Designing a minibinder against the Longimonas ribosomal subunit interface protein

The target was the ribosomal subunit interface protein from Longimonas.

Target sequence: MNLQLTTRHVTVSPQVQSRVEERLQKLERYYDGIINAEVILSKNNSPAEEKTVEARLDVYQKRLTATGEASTHEDAAKNCADQLRRQLEKYKAQLRRKDKDAHR

Starting binder sequence: SRRILRKIRRYYRRLRRILRRMARELREAEKKGEDEEEVEIARKYLRLALKYYRFLQRAIRSGARGFDAEDEDKLDNVELFIIAAERGA

All structures and effects on binding described here came from a structure prediction model, and none was measured in a laboratory.

1. The first candidate carried Y52L in helix 2 of the binder, where the tyrosine lay against target D32 and hydrogen-bonded to it. Predicted affinity decreased sharply, and the starting design remained the running best. The model could no longer place the binder with confidence. Leucine has neither a hydroxyl nor a flat ring, so it was probably a poor partner for the aspartate.

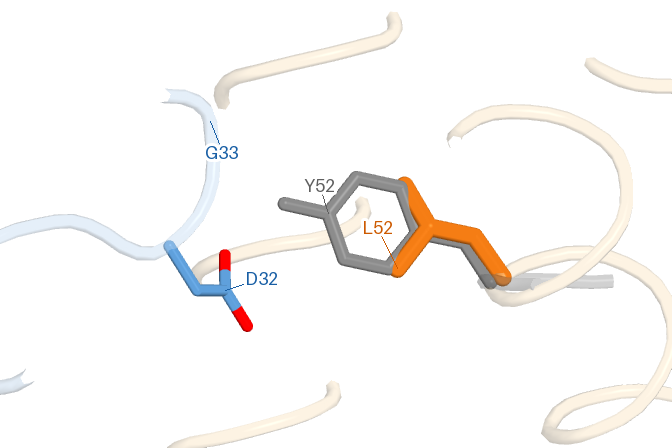
Y52L is shown with the old side chain in gray, the new one in orange, and target D32 and G33 in blue. Throughout, dashed lines are the polar contacts of just the one model drawn; only those that persist from model to model count as bonds in the text.

2. N77K and R87Y were made together in helix 3. Binder N77 touched target Y31 and hydrogen-bonded to D32, while binder R87 only grazed target A102. The candidate ranked lower. Y87 rested against target K98 and D99, but K77 kept only a contact with target D32, without the hydrogen bond. Losing the short asparagine's interactions may have outweighed the tyrosine's new ones, although the mutations were not tested separately.

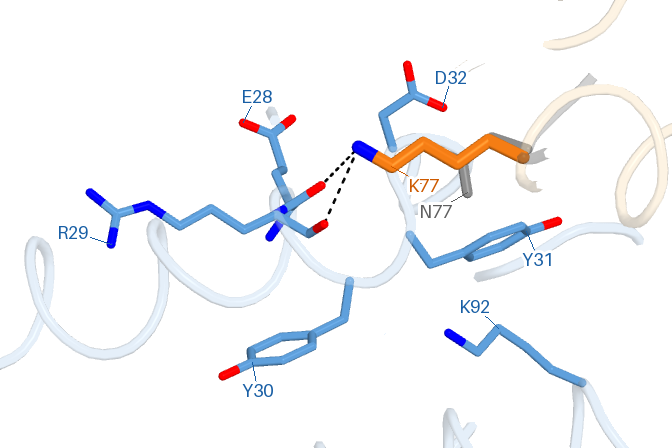
N77K is shown near target Y31, D32 and K92.

3. Y52R and N77G replaced two binder residues that both hydrogen-bonded to target D32. The modelled interface deteriorated. R52 formed a salt bridge with that aspartate, whereas G77 hardly reached it and lost target Y31. The new charge pair apparently could not make up for two fitted side chains, and the flexible glycine may also have loosened helix 3.

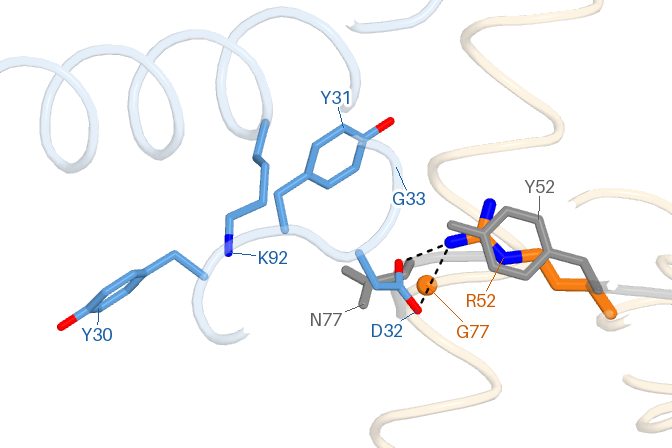
Y52R and N77G are shown with target Y31, D32 and G33.

4. This candidate combined K74Y, L80Q and A89L. Binder L80, in helix 3, nestled among target Y31, K92, L95 and R96. Binder K74 only brushed target D32, and the terminal A89 sat loosely by target Y60, Q61 and K98. The result was a large predicted loss, with no reliable binding arrangement. A polar amide in the leucine's greasy niche is a plausible cause, though the two bulkier replacements could have contributed.

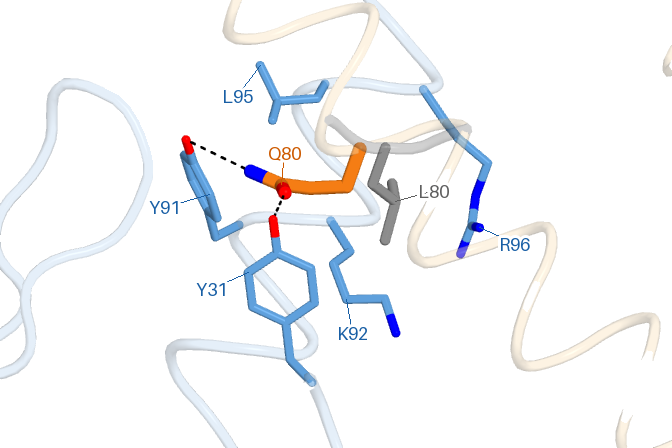
L80Q is shown among target Y31, K92, L95 and R96.

5. L80M changed the same leucine, and F81V replaced its neighbour, which leaned on target Y60. The binder was predicted to bind more weakly, and its position on the target became uncertain. Both new side chains were hydrophobic, which suggests that shape also mattered at one or both positions: methionine is more flexible than leucine, and valine is much shorter than phenylalanine.

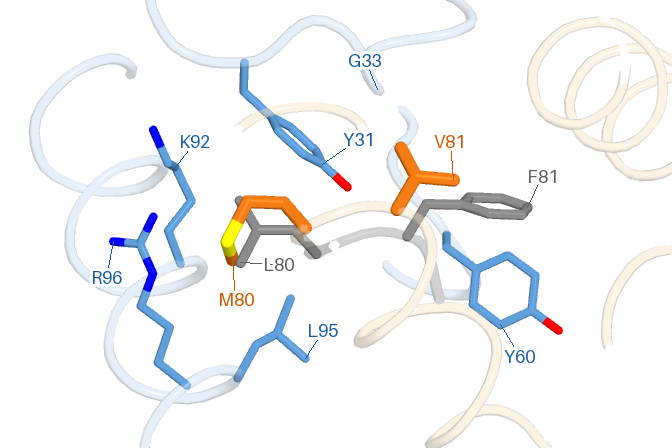
L80M and F81V are shown with target Y31, Y60 and L95.

6. K51P and A85P altered helices 2 and 3, where binder K51 lightly touched target D32 and binder A85 sat against target Y60. The candidate ranked far lower and yielded no trustworthy complex. Proline lacks the backbone amide hydrogen that a helix uses for its internal bonds, so the mutations probably distorted one or both binding helices.

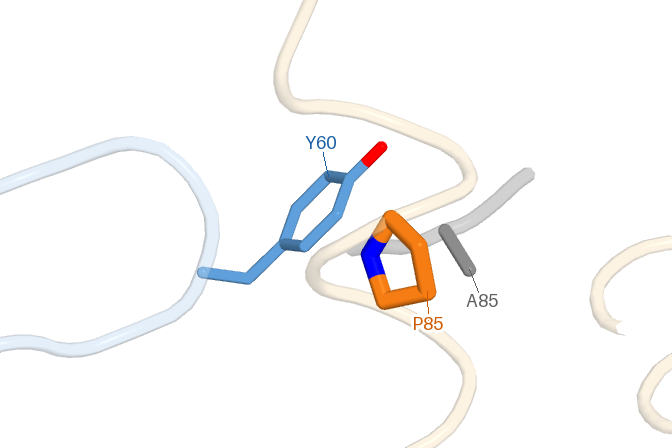
A85P is shown beside target Y60.

7. N77H, L80Y and F81M changed the face of helix 3 that met target Y31 and D32, the patch around L95, and Y60. Predicted affinity fell steeply, and the model found no dependable placement. Larger rings at binder positions 77 and 80 may have crowded the interface, but no single mutation could be blamed.

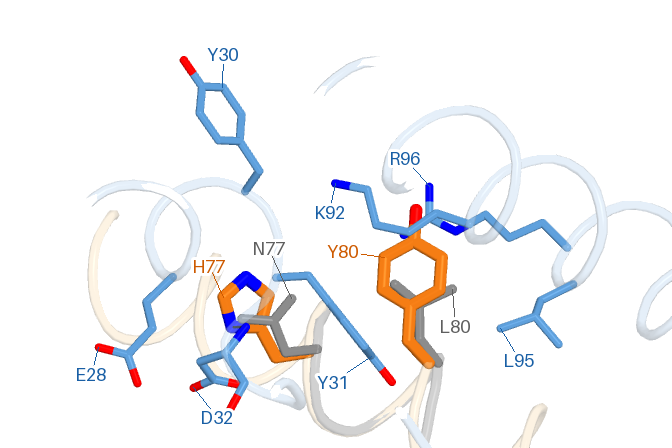
L80Y and N77H are shown with target Y31, D32, K92 and L95.

8. K74R and D76E each preserved a charge in helix 3. Binder K74 had scarcely reached target D32, and binder D76 had scarcely reached target R96. The modelled interface improved, and this candidate became the running best. R74 now formed a salt bridge with target D32, as did E76 with target R96. Elsewhere, binder K51 gained a hydrogen bond to the backbone of target D32, while hydrogen bonds to target N36 and V59 disappeared. Extra reach probably let already complementary charges meet, though each mutation's share is unknown.

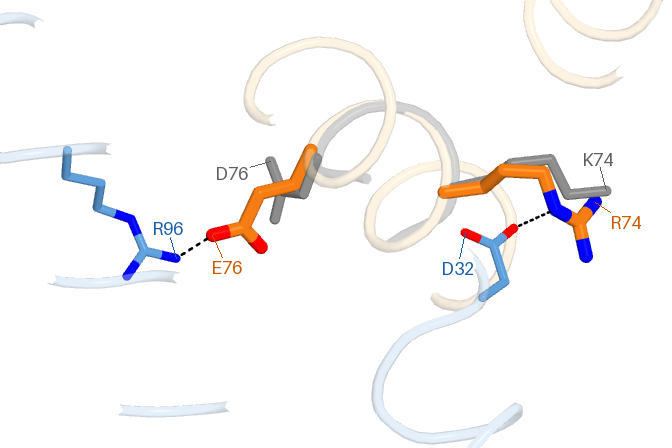
K74R and D76E are shown with target D32 and R96.

9. A84M and R87I were added to the new running best. In it, binder A84 touched target Y60, and binder R87 lay along target K98 and hydrogen-bonded to its backbone. A large predicted loss followed. M84 contacted target Y31, Y60, Y91 and L95, and I87 still touched target K98 but lost the hydrogen bond. Despite its added contacts, methionine may have been too bulky where the helix approached the target closely. The missing bond is another possible cause.

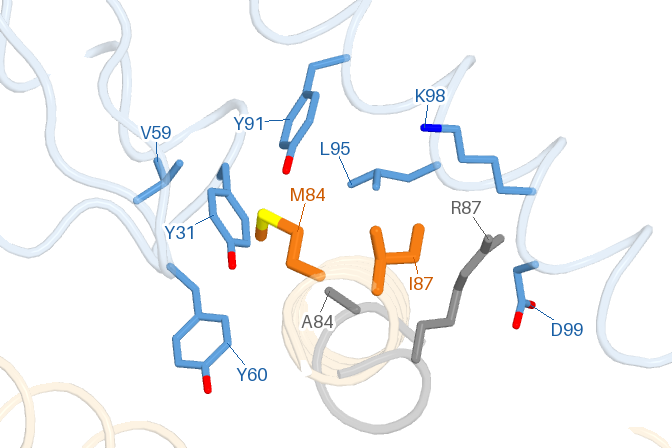
A84M and R87I are shown with target Y60, Y91, L95 and K98.

10. R87H alone replaced the arginine that bonded to the backbone of target K98. Predicted affinity increased, and the mutation was carried forward. H87 itself only skimmed target K98 and A102, but the backbone of binder G88 now hydrogen-bonded to target K98. Binder N77 also settled against target D32, and binder I83 against target L95. The benefit seems to have been indirect, perhaps because a shorter side chain let helix 3 sit more snugly.

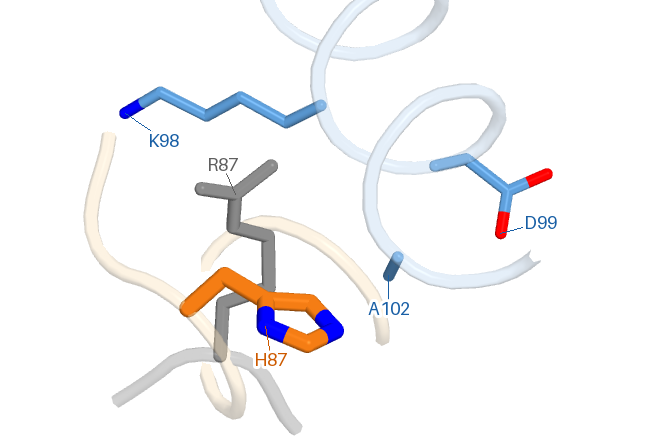
R87H is shown with target K98, D99 and A102.

11. N77D put a carboxylate in place of the binder amide that touched target Y31 and hydrogen-bonded to D32. The candidate was predicted to bind far more weakly, and no convincing complex emerged. Aspartate is about the size of asparagine, but its charged side chain cannot donate a hydrogen bond. In this version of the binder, another negative charge near target D32 was probably unfavorable.

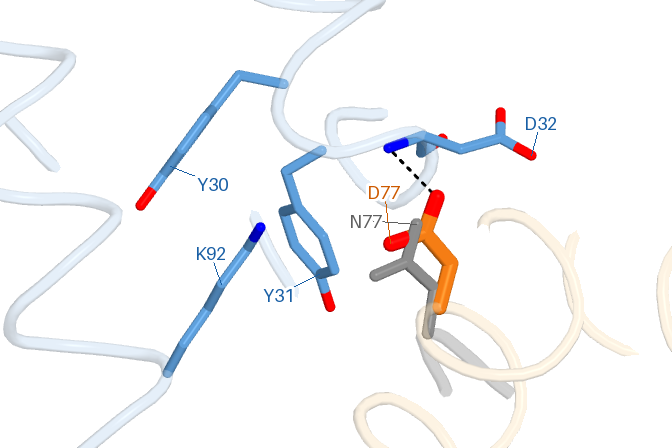
N77D is shown with target Y30, Y31, D32 and K92.

12. E40R and A59Q, at helix 2 positions with no lasting target contact, were combined with N77D, which again removed the amide bonded to target D32. The modelled interface deteriorated severely, leaving the binder without a well-defined placement. Since N77D alone had a similar effect, it was the likely cause, and the changes away from the interface did not compensate.

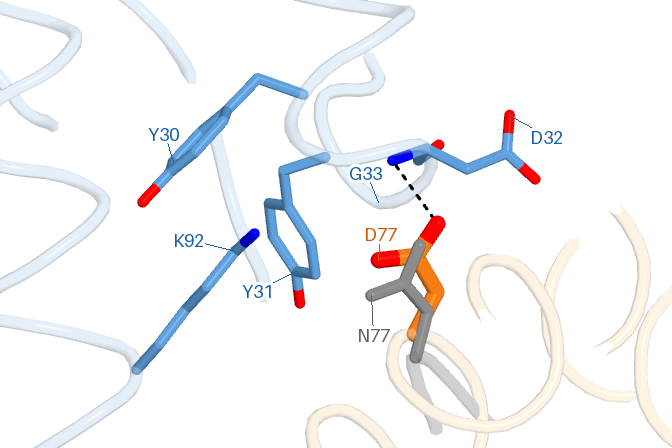
N77D is shown near target Y31, D32, G33 and K92.

13. Y45L replaced a helix 2 tyrosine that lay across target I35, Y60 and Q61 and hydrogen-bonded to the backbone of Q61. This candidate ranked lower. L45 retained the contacts with target I35 and Y60 but lost Q61, and binder K51 and Y52 lost their hydrogen bonds to the target backbone. The tyrosine's length and hydroxyl may therefore have helped to position the whole helix.

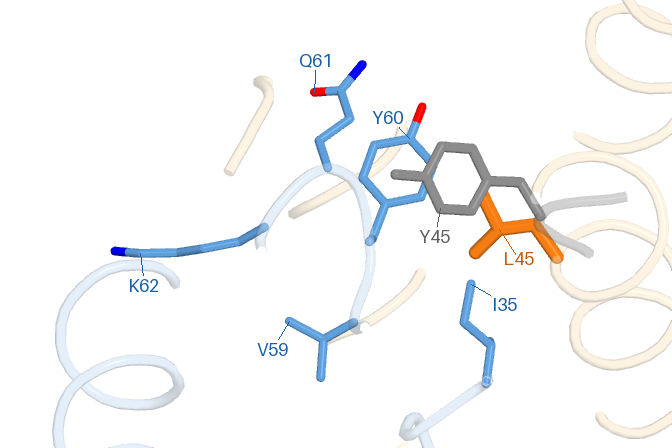
Y45L is shown with target I35, Y60 and Q61.

14. K44L, E79N and A85V came together. Binder K44 rested on target I35, binder E79 sat near the like-charged target D99, and binder A85 touched target Y60. The candidate was predicted to bind more tightly and became the running best. L44 and V85 kept the same partners, while N79 hydrogen-bonded to target D99. Relief of charge repulsion and a better hydrophobic match are both reasonable explanations, but none of the three mutations was isolated.

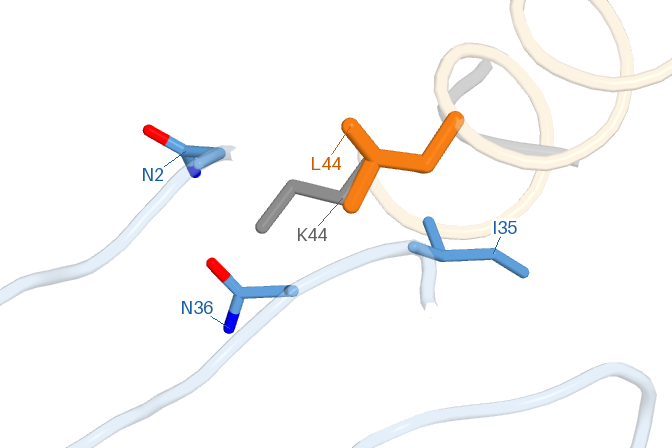
K44L is shown with target N2, I35 and N36.

15. N77D was paired with I83V on this new background. Binder N77 touched target Y31 and hydrogen-bonded to D32, and binder I83 lay against target K98 and D99. Predicted affinity was essentially unchanged, so the running best stayed. V83 kept both contacts. D77 touched target Y31 and D32, hydrogen-bonded to the D32 backbone and formed a salt bridge with target K92. The earlier removal of binder E79's nearby negative charge may have made aspartate tolerable, although the other sequence differences could also be responsible.

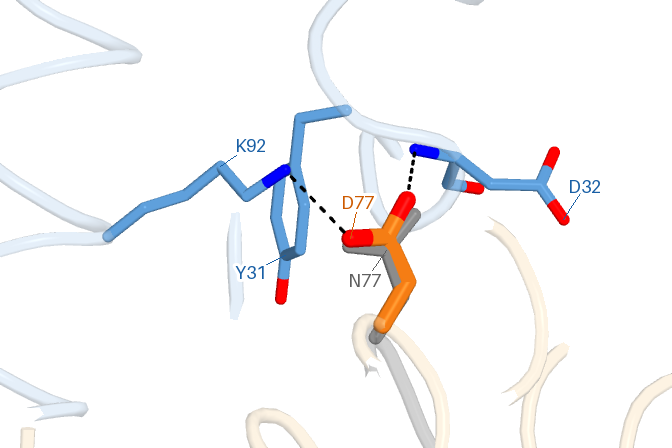
N77D is shown with target Y31, D32 and K92.

16. K51R and N77D changed two binder partners of target D32. K51 formed a salt bridge with it and bonded to its backbone, while N77 supplied another hydrogen bond. The candidate ranked about level with the running best and was not kept. R51 reproduced the lysine's interactions, and D77 again paired with target K92. Tolerance of D77 alongside two different mutations suggests that the changed background was what mattered.

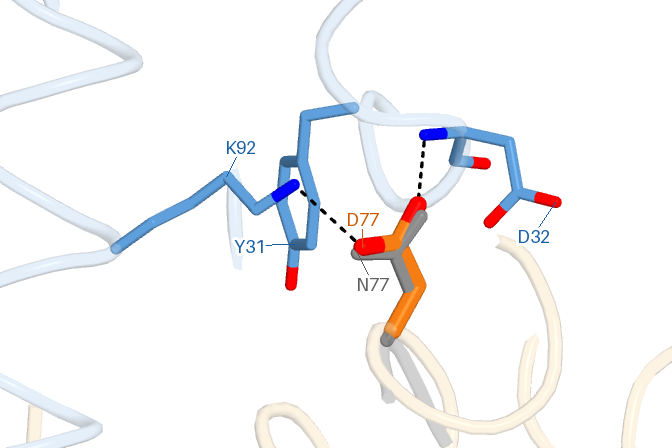
Target Y31, D32 and K92 are drawn around N77D.

17. This candidate carried Y52K and E76Q. Binder Y52 lay against target D32 and hydrogen-bonded to it and to the G33 backbone, while binder E76 paired with target R96. Predicted affinity decreased greatly. K52 made a salt bridge with target D32, but binder K51 and R74 lost theirs, and Q76 had no stable target contact. Another positive side chain may simply have competed for the same aspartate, with the lost bridge to target R96 adding to the cost.

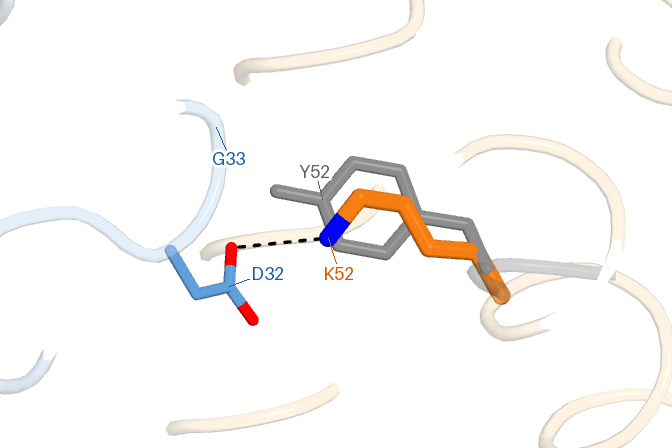
Y52K is shown with target D32 and G33.

18. Y52S put a small hydroxyl-bearing residue in place of the tyrosine that engaged target D32 and G33. It produced a large predicted loss. S52 made no persistent contact with the target, and binder K51 and N77 lost their bonds to target D32. A hydroxyl alone was apparently insufficient without the ring to carry it to the target and support the neighbouring interactions.

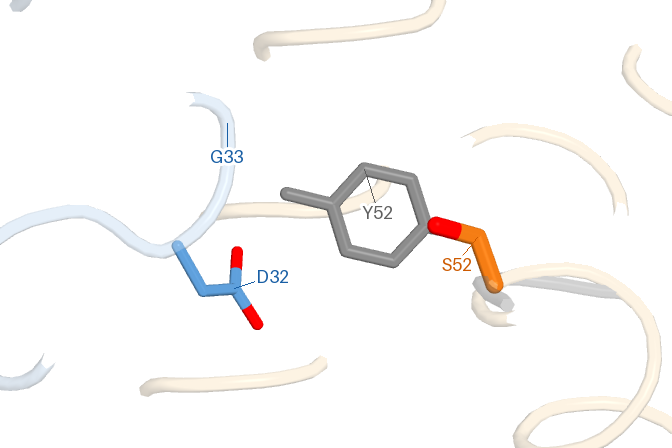
Y52S is shown beside target D32 and G33.

The best design overall was candidate 14, which carried K44L, K74R, D76E, E79N, A85V and R87H. It ranked far higher than the starting design, and its interface was modelled with confidence.

Final binder sequence: SRRILRKIRRYYRRLRRILRRMARELREAEKKGEDEEEVEIARLYLRLALKYYRFLQRAIRSGARGFDAEDEDRLENVNLFIIAVEHGA

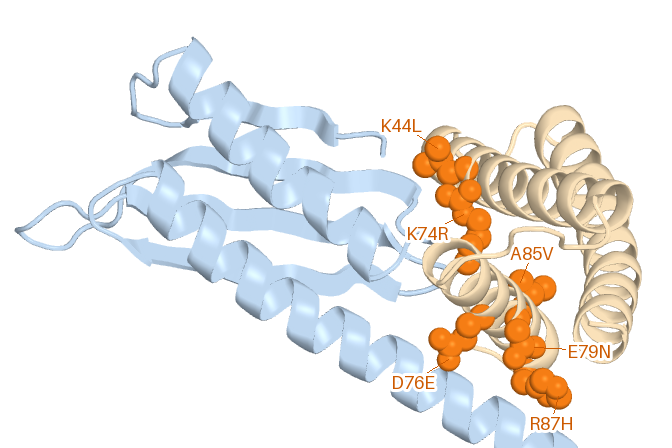
The final complex is shown with the target in pale blue, the binder in pale orange, and side chains that differ from the start as orange spheres.

Against this target, the predictions favored a binder that surrounded target D32 with a polar network from helices 2 and 3. This meant tyrosine at binder position 52, lysine or arginine at 51, arginine at 74 and asparagine at 77. Every candidate that replaced Y52 ranked lower, even when a salt bridge took its place. Aspartate at 77 was tolerated only in the later background and brought no clear predicted gain. Along the target's helix, the favored combination had a long acidic side chain at binder 76 to reach target R96, and a neutral amide at binder 79 beside target D99.

For the nonpolar contacts, the predictions favored a design with binder L44 and L48 on target I35, and binder Y45 spanning target I35, Y60 and the Q61 backbone. Binder F81, A84 and V85 gathered around target Y60, and binder L80 fitted against target K92, L95 and R96. Histidine was preferred to arginine at binder 87. The predictions argued against shortening either key tyrosine and, less certainly because the mutations came in groups, against proline in the binding helices, replacing L80 or F81, and a bulky side chain at 84.